Target: C-type lectin domain-containing protein from Agamidae

Target sequence: MEDEEGYMALKIRPREQNILNPQNQNAECRLCPVNWLLHKNKCYWISKEKQTWHKSLEDCREKHTQMLVIQSPEEKSFMWEMISEGQKLPWLGLRTTSSGRKWSWIDGSPVNDTTLQSLGPPESNSCGMLKNNQITSQACAALAEWICETEALLL

Starting binder sequence: QKTPEEVVKKILDFLKKFGYDVEKTKDPQTYLLTKPDTGEKLKLVLARVDEKGGKVYFVLTLTDSDGNLFLKVRLDKDDNSVSVESFIFIFQ

Structure prediction before any mutation:
Amino acid sequence: MEDEEGYMALKIRPREQNILNPQNQNAECRLCPVNWLLHKNKCYWISKEKQTWHKSLEDCREKHTQMLVIQSPEEKSFMWEMISEGQKLPWLGLRTTSSGRKWSWIDGSPVNDTTLQSLGPPESNSCGMLKNNQITSQACAALAEWICETEALLL
Amino acid sequence: QKTPEEVVKKILDFLKKFGYDVEKTKDPQTYLLTKPDTGEKLKLVLARVDEKGGKVYFVLTLTDSDGNLFLKVRLDKDDNSVSVESFIFIFQ
């Protein structure tokens, strides 16, 4: 982590500004913490360090956030575009259950068939990561970057 | 419509999510926030601004104890609009 102090400083950051016009009164400003990425109604933080899946999960929880649960193909592609230049293969909030027989998102969301195909059969101590715009399997003890997500502040 | 009170509530609820305790002061337009695990302190102030010609709007400012600005929001009562000038949150 080479520039953490530079973006953690007490700085005024440019941010997106939404002004409701008279015909559309439900437009909202969507805000994210400094150095988080805004996309639609979510904020994303991408680590510069590597950790095991479990330590990555705990880091997101310490930030009062959640490890990324991908909810659509469009979200997957957006995240891949954001991380592909850095050659990152980050952990997602996806693991095999304690029985080792089933893939599960950490929020309990169902794992769809397309994602199951890219993961392959569930194995003990296996976790999901984003690689080549696909959700793939890796041993949870491996070291990888990770992504935390939170809802954007809507004003 | 978005009232100043509703916008204050949204900002306070967001900060509570990130571990800030909120204390209302004797001034009903000022809120103090403390993050217990770091000791970080913030102050949210709601100010009414009266312009020439009778136009009224509200400004919310969120600052730290050194006066650094984290969020500034303008609320225009008559056209139900919200403008954000700056937004900086620092997590530890």
């Amino acid at each position: 982590m080479e520039d953490e102090e530079g973006y953690m400083a007490l700085k005024i950051r440019p941010r997106e500004q939404n002004i409701l016009n008279p015909q559309n009164q439900n437009a909202e400003c969507r805000l994210c913490p400094v150095n988080w990425l805004l996309h639609k109604n979510k904020c994303y933080w991408i680590s510069k360090e590597k950790q095991t899946w479990h330590k990555s999960l705990e880091d997101c929880r310490e930030k009062h956030t959640q490890m990324l649960v991908i909810q659509s193909p469009e979200e997957k592609s957006f995240m891949w575009e954001m991380i592909s230049e850095g050659q990152k293969l980050p952990w997602l909030g996806l693991r095999t259950t304690s029985s080792g027989r089933k893939w599960s998102w950490i929020d309990g969301s169902p794992v769809n068939d397309t994602t199951l195909q890219s993961l392959g059969p569930p194995e003990s101590n296996s976790c999901g990561m984003l690689k080549n715009n696909q959700i793939t399997s890796q041993a949870c003890a491996a070291l990888a970057e990770w992504i935390c997500e939170t809802e954007a502040l809507l004003l | 419509q978005k009232t100043p009170e509703e916008v204050v509530k949204k900002i306070l609820d967001f900060l509570k999510k990130f571990g800030y305790d909120v204390e209302k002061t004797k001034d009903p337009q000022t809120y103090l926030l403390t993050k217990p695990d770091t000791g970080e302190k913030l102050k949210l102030v709601l100010a009414r601004v009266d312009e020439k010609g009778g136009k009224v709007y509200f400004v919310l400012t969120l600052t730290d104890s050194d006066g650094n600005l984290f969020l500034k929001v303008r609320l225009d009562k008559d056209d139900n609009s919200v403008s954000v000038e700056s937004f900086i949150f620092i997590f530890q």

All structures and effects described here come from a prediction model, and no binding was measured.

## Round 1

A variant with asparagine in place of Asp64, glutamine in place of Glu85 and threonine in place of Ser86 is built from the starting binder, which serves as the reference. It is predicted to be neither stronger nor weaker. The binder shifts, bringing its Gln85 against target Tyr7 and Leu10, while its Phe89 loses a backbone hydrogen bond to target Val34. Gains and losses may cancel, and the reference stays.

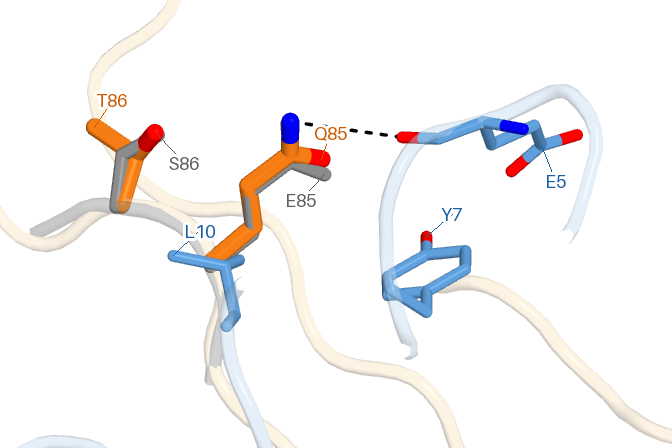
Glutamine in place of Glu85 and threonine in place of Ser86, with old side chains gray, new ones orange, and target Glu5, Tyr7 and Leu10 blue. Dashes in these pictures mark polar contacts in a single prediction; a bond that most other predictions lack is treated as absent in the text.

## Round 2

Leucine in place of each of Phe14, Phe18 and Asn68 gives a much looser predicted binder, which is dropped. In the reference, the two phenylalanines extend from the first helix to target Leu153 and Thr65, respectively. The variant has no reliable placement, possibly because leucine covers less surface than the rings do.

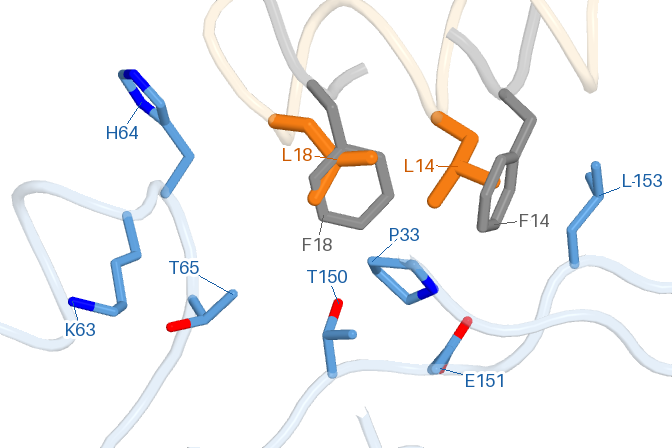
Leucine in place of Phe14 and Phe18, with target Thr65, Thr150 and Leu153.

## Round 3

Swapping in glutamate in place of each of Pro36, Asn68 and Ile88 leaves predicted binding about equal, so the reference stands. Binder Glu88 lies against target Lys11 and Val34 just as isoleucine does, suggesting that this loop position need not be hydrophobic. The other glutamates contribute little contact.

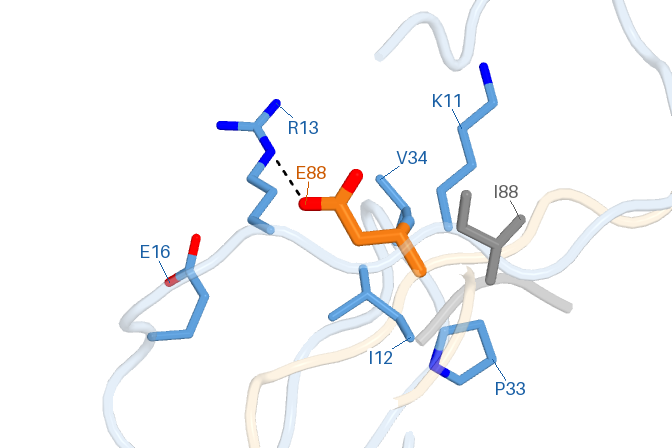
Glutamate in place of Ile88, with target Lys11, Arg13 and Val34.

## Round 4

With tyrosine in place of both Asn68 and Phe87, and aspartate in place of Ile88, predicted binding stays put. Binder Asp88 forms a salt bridge with target Arg13, and binder Tyr68 reaches target Lys11. The ring at 87 keeps target Leu31 but trades Cys32 for Asn18. These new contacts bring no net benefit, and the changes are not kept.

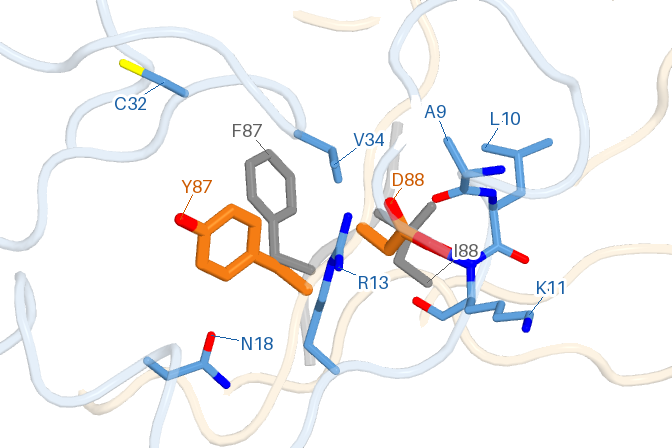
Tyrosine in place of Phe87 and aspartate in place of Ile88, with target Arg13, Asn18 and Val34.

## Round 5

The variant with histidine in place of Lys10, serine in place of Val82 and lysine in place of Glu85 is the weaker binder in the model and is set aside. It settles into no dependable position. The original residues at most graze the target, so their contacts do not explain the loss.

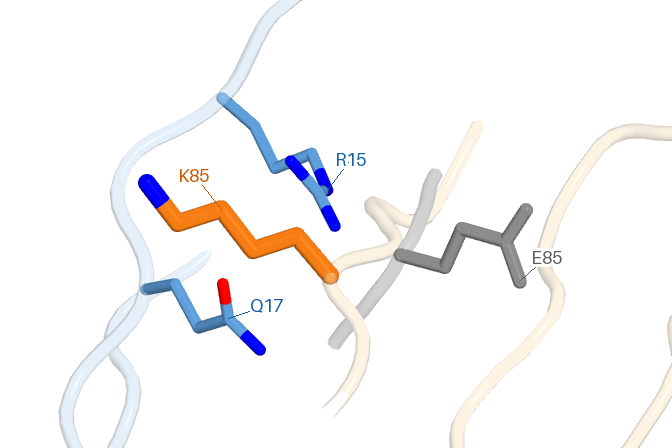
Lysine in place of Glu85, overlaid on the reference pose, with target Arg15 and Gln17.

## Round 6

Leucine in place of Phe70, isoleucine in place of Val73 and tyrosine in place of Phe89 yield a binder computed to be about as tight as the reference, which is retained. Binder Phe89 rests on target Pro33 and makes a backbone hydrogen bond with Val34. Tyrosine only skims nearby residues in a shifted pose, while positions 70 and 73 stay peripheral. The contacts do not show what compensates.

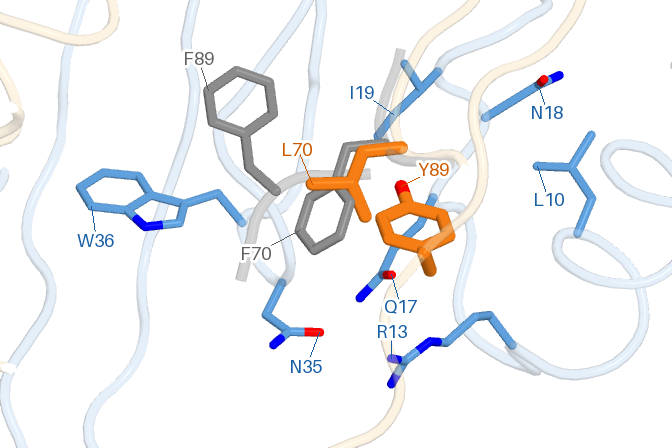
Tyrosine in place of Phe89 and leucine in place of Phe70, with target Leu10, Arg13 and Trp36.

## Round 7

Introducing histidine in place of Lys10, tryptophan in place of Phe18 and valine in place of Ile90 leaves a far weaker predicted binder, which is discarded. The model cannot place it with confidence. Tryptophan may be too bulky where binder Phe18 meets target Thr65, but the shortening of Ile90, which contacts target Met8, could also matter. Histidine at 10 is another suspect, since it also appears in round 5.

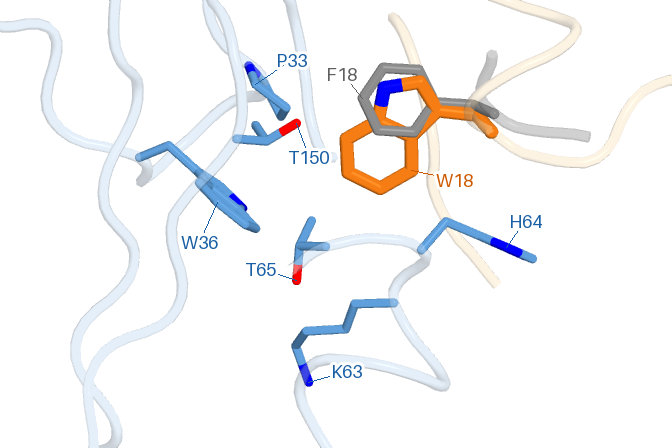
Tryptophan in place of Phe18, with target Lys63, His64, Thr65 and Thr150.

## Round 8

If the binder takes phenylalanine in place of Asp64, tyrosine in place of Phe89 and tryptophan in place of Phe91, predicted binding goes down. No convincing complex emerges, and the reference stays. Tyr89 is tolerated in round 6, which points toward the other changes. One possibility is that tryptophan crowds the patch of target Pro33 and Trp36 where binder Phe91 sits.

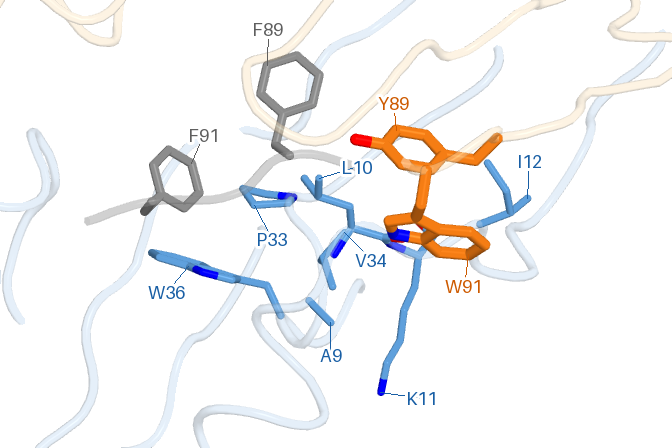
Tryptophan in place of Phe91 and tyrosine in place of Phe89, overlaid on the reference pose, with target Pro33, Val34 and Trp36.

## Round 9

Built with histidine in place of Phe18, glycine in place of Ile88 and leucine in place of Phe91, this variant is predicted to be much stronger and becomes the reference. Binder His18 leaves target Thr65 to lie against His64 and hydrogen bond with Thr150, so a polar ring appears to suit this polar patch. Binder Leu91 still covers target Pro33 and Trp36, while Gly88 gives up most of isoleucine's contact.

As the pose adjusts, binder Lys17 gains a salt bridge with target Glu151, and binder Asp37 hydrogen bonds with target His64. This polar network plausibly helps, though no single change can be credited.

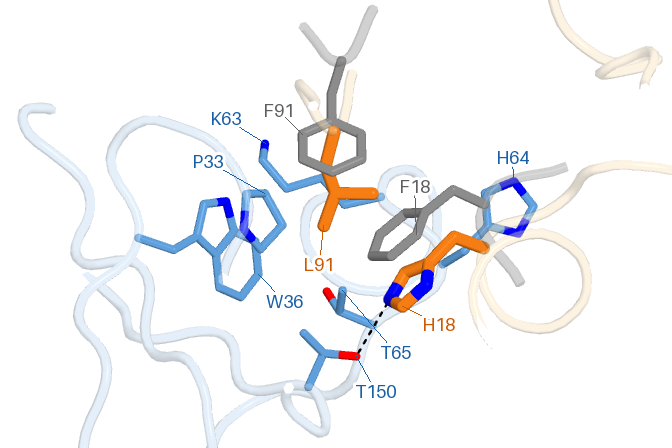
Histidine in place of Phe18 and leucine in place of Phe91, with target Pro33, Trp36, His64 and Thr150.

## Round 10

Tyrosine in place of His18, isoleucine in place of Val59 and methionine in place of Ile90 make a far looser binder in the model, and none is kept. Binder Tyr18 preserves the contacts with target His64 and Thr150, but the bond from binder Asp37 to that His64 disappears. Met90 also loses isoleucine's hold on target Val34. The longer ring may disturb its neighbors, or the binder's tail may have lost a useful support.

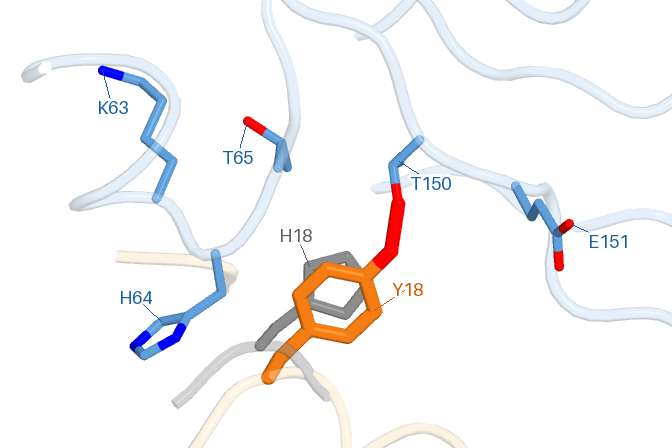
Tyrosine in place of His18, with target His64, Thr150 and Glu151.

## Round 11

Putting methionine in place of Ile11, tryptophan in place of Phe14 and isoleucine in place of Val49 gives a stronger predicted binder, the new reference. Binder Met11 settles against target Leu153 and Leu155, which isoleucine only brushes. Binder Trp14 keeps target Leu153, reaches Pro33 and hydrogen bonds to the backbone of Glu151. Its indole offers a broad surface and an NH donor, which probably suits a hydrophobic patch edged by exposed backbone. Ile49 has no lasting target contact.

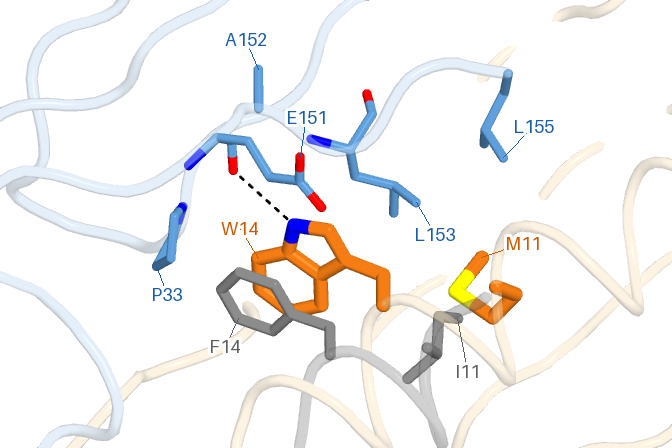
Tryptophan in place of Phe14 and methionine in place of Ile11, with target Pro33, Glu151, Leu153 and Leu155.

## Round 12

With methionine in place of Lys2, isoleucine in place of Ser86 and tyrosine in place of Leu91, predicted binding falls sharply, so the reference stands. Binder Met2 cannot make lysine's hydrogen bond to the backbone of target Leu155. Tyr91 leaves target Pro33 and Trp36 for Arg15, and binder Lys10 loses its salt bridge with target Glu28. These losses seem to outweigh the new packing of binder Ile86 against target Pro14 and Leu31.

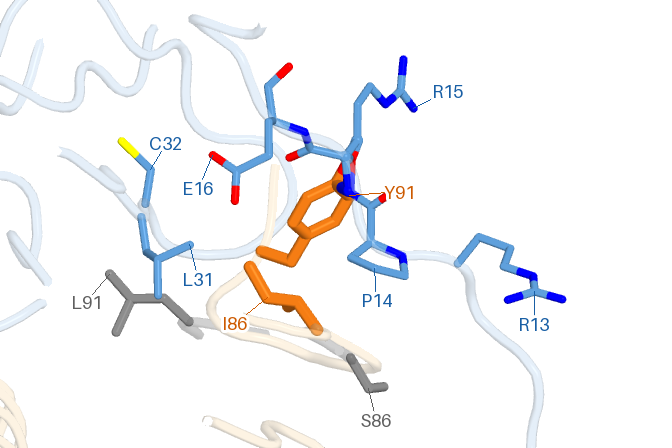
Tyrosine in place of Leu91 and isoleucine in place of Ser86, with target Pro14, Arg15 and Leu31.

## Round 13

The variant carrying methionine in place of Val7, tyrosine in place of Trp14 and phenylalanine in place of Val84 is modelled as much weaker and is dropped. Binder Tyr14 keeps the hydrogen bond to target Glu151 but no longer reaches Pro33. Phe84 loses valine's contact with target Leu31, and binder Phe87 comes away from target Cys32 and Pro33. Poorer coverage of this largely nonpolar stretch may explain the decline.

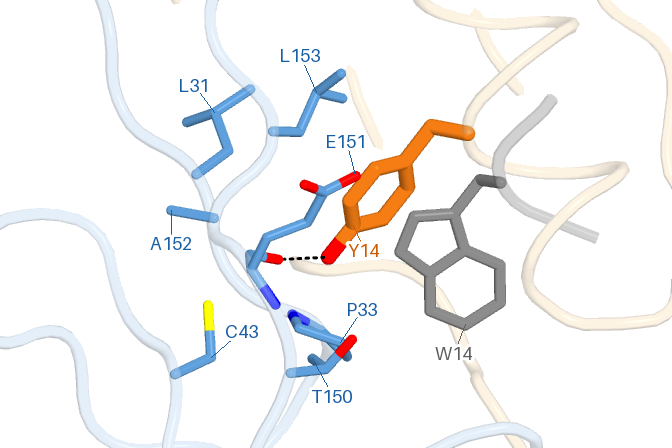
Tyrosine in place of Trp14, with target Pro33, Glu151, Ala152 and Leu153.

## Round 14

Lysine in place of Val7, glycine in place of Lys35 and threonine in place of Ser81 produce a much looser predicted binder, which is not kept. Binder Lys7 gains a hydrogen bond to the backbone of target Leu155, but neighboring Lys10 loses its contacts with target Glu28 and Leu155. Binder Val84 also slips off target Leu31. The added charge may unsettle the helix, although glycine could equally weaken the binder's second strand.

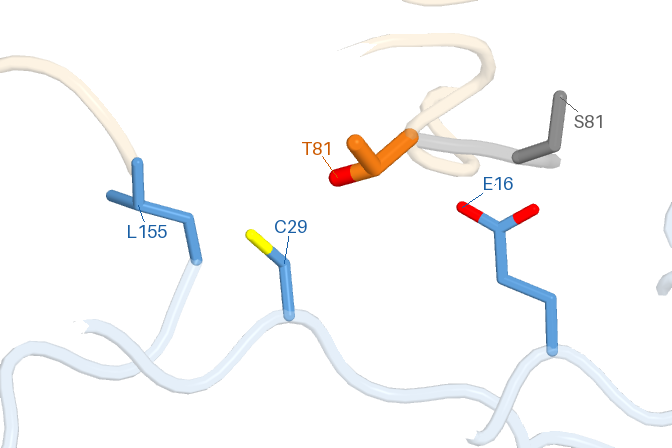
Threonine in place of Ser81, with target Glu16, Cys29 and Leu155.

## Round 15

Swapping in arginine in place of Lys10, leucine in place of Val82 and aspartate in place of Ser86 leaves the binder stronger in the prediction, and it becomes the reference. Its last strand now pairs with the target through backbone hydrogen bonds: binder Leu82 with target Leu20, binder Val84 with target Asn18, and binder Asp86 with target Arg15 and Glu16. Asp86 also forms a salt bridge with that arginine, despite the like charge of Glu16 nearby.

The pairing probably outweighs what is lost. Binder Arg10 lacks lysine's salt bridge with target Glu28, and binder Phe87 leaves the stretch from target Leu31 to Pro33.

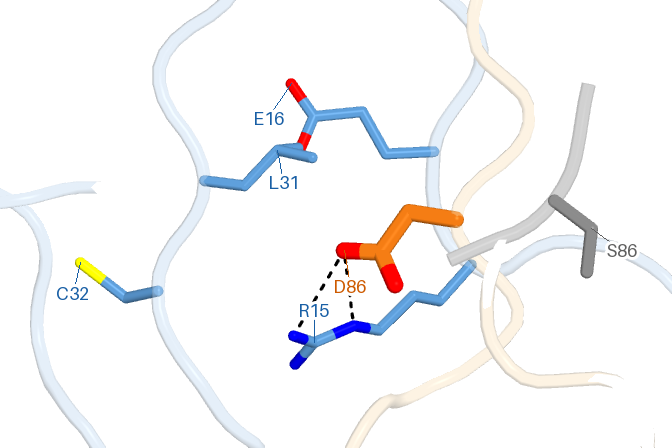
Aspartate in place of Ser86, with target Arg15, Glu16 and Leu31.

## Round 16

Given tyrosine in place of Trp14, glutamate in place of Asp50 and asparagine in place of Ile90, predicted binding goes down, and the reference stays. Binder Asn90 still touches target Val34, and position 50 remains clear of the target. As in round 13, Tyr14 keeps its hydrogen bond but loses target Pro33, suggesting that the indole's reach matters. Binder Leu91 also parts from target Trp36.

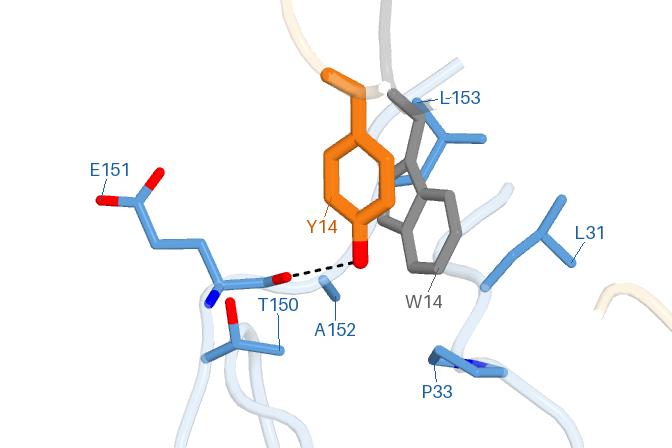
Tyrosine in place of Trp14, with target Pro33, Glu151 and Leu153.

## Best design

The round 15 design carries the changes from rounds 9, 11 and 15 and is predicted to bind far better than the starting binder.

Final sequence: QKTPEEVVKRMLDWLKKHGYDVEKTKDPQTYLLTKPDTGEKLKLVLARIDEKGGKVYFVLTLTDSDGNLFLKVRLDKDDNSLSVEDFGFILQ

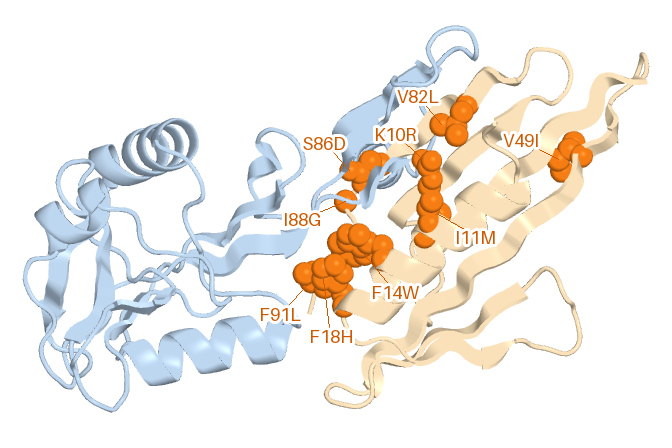
The final complex, with the target pale blue, the binder pale orange and side chains that differ from the start as orange spheres.

## What the target wants

On the binder's first helix, the predictions favor tryptophan at 14, spanning target Pro33 and Leu153 while hydrogen bonding to the Glu151 backbone. Beside it, they favor polar partners: binder Lys17 for target Glu151, binder His18 for target Thr150 and, from a loop, binder Asp37 for target His64.

They also favor a last strand that pairs with the target from Arg15 to Leu20. It has aliphatic side chains at 82 and 84, for target Leu20 and for Cys29 and Leu31, and an acidic one at 86 facing target Arg15. In the binder's tail, Phe89, Ile90 and Leu91 cover target Pro33, Val34 and Trp36, while position 88 tolerates acidic residues or glycine.

The predictions argue against leucine or tyrosine at 14, leucine or rings larger than phenylalanine at 18, tyrosine or tryptophan at 91, and histidine at 10. Each was tried only alongside other changes, so these cautions are inferences.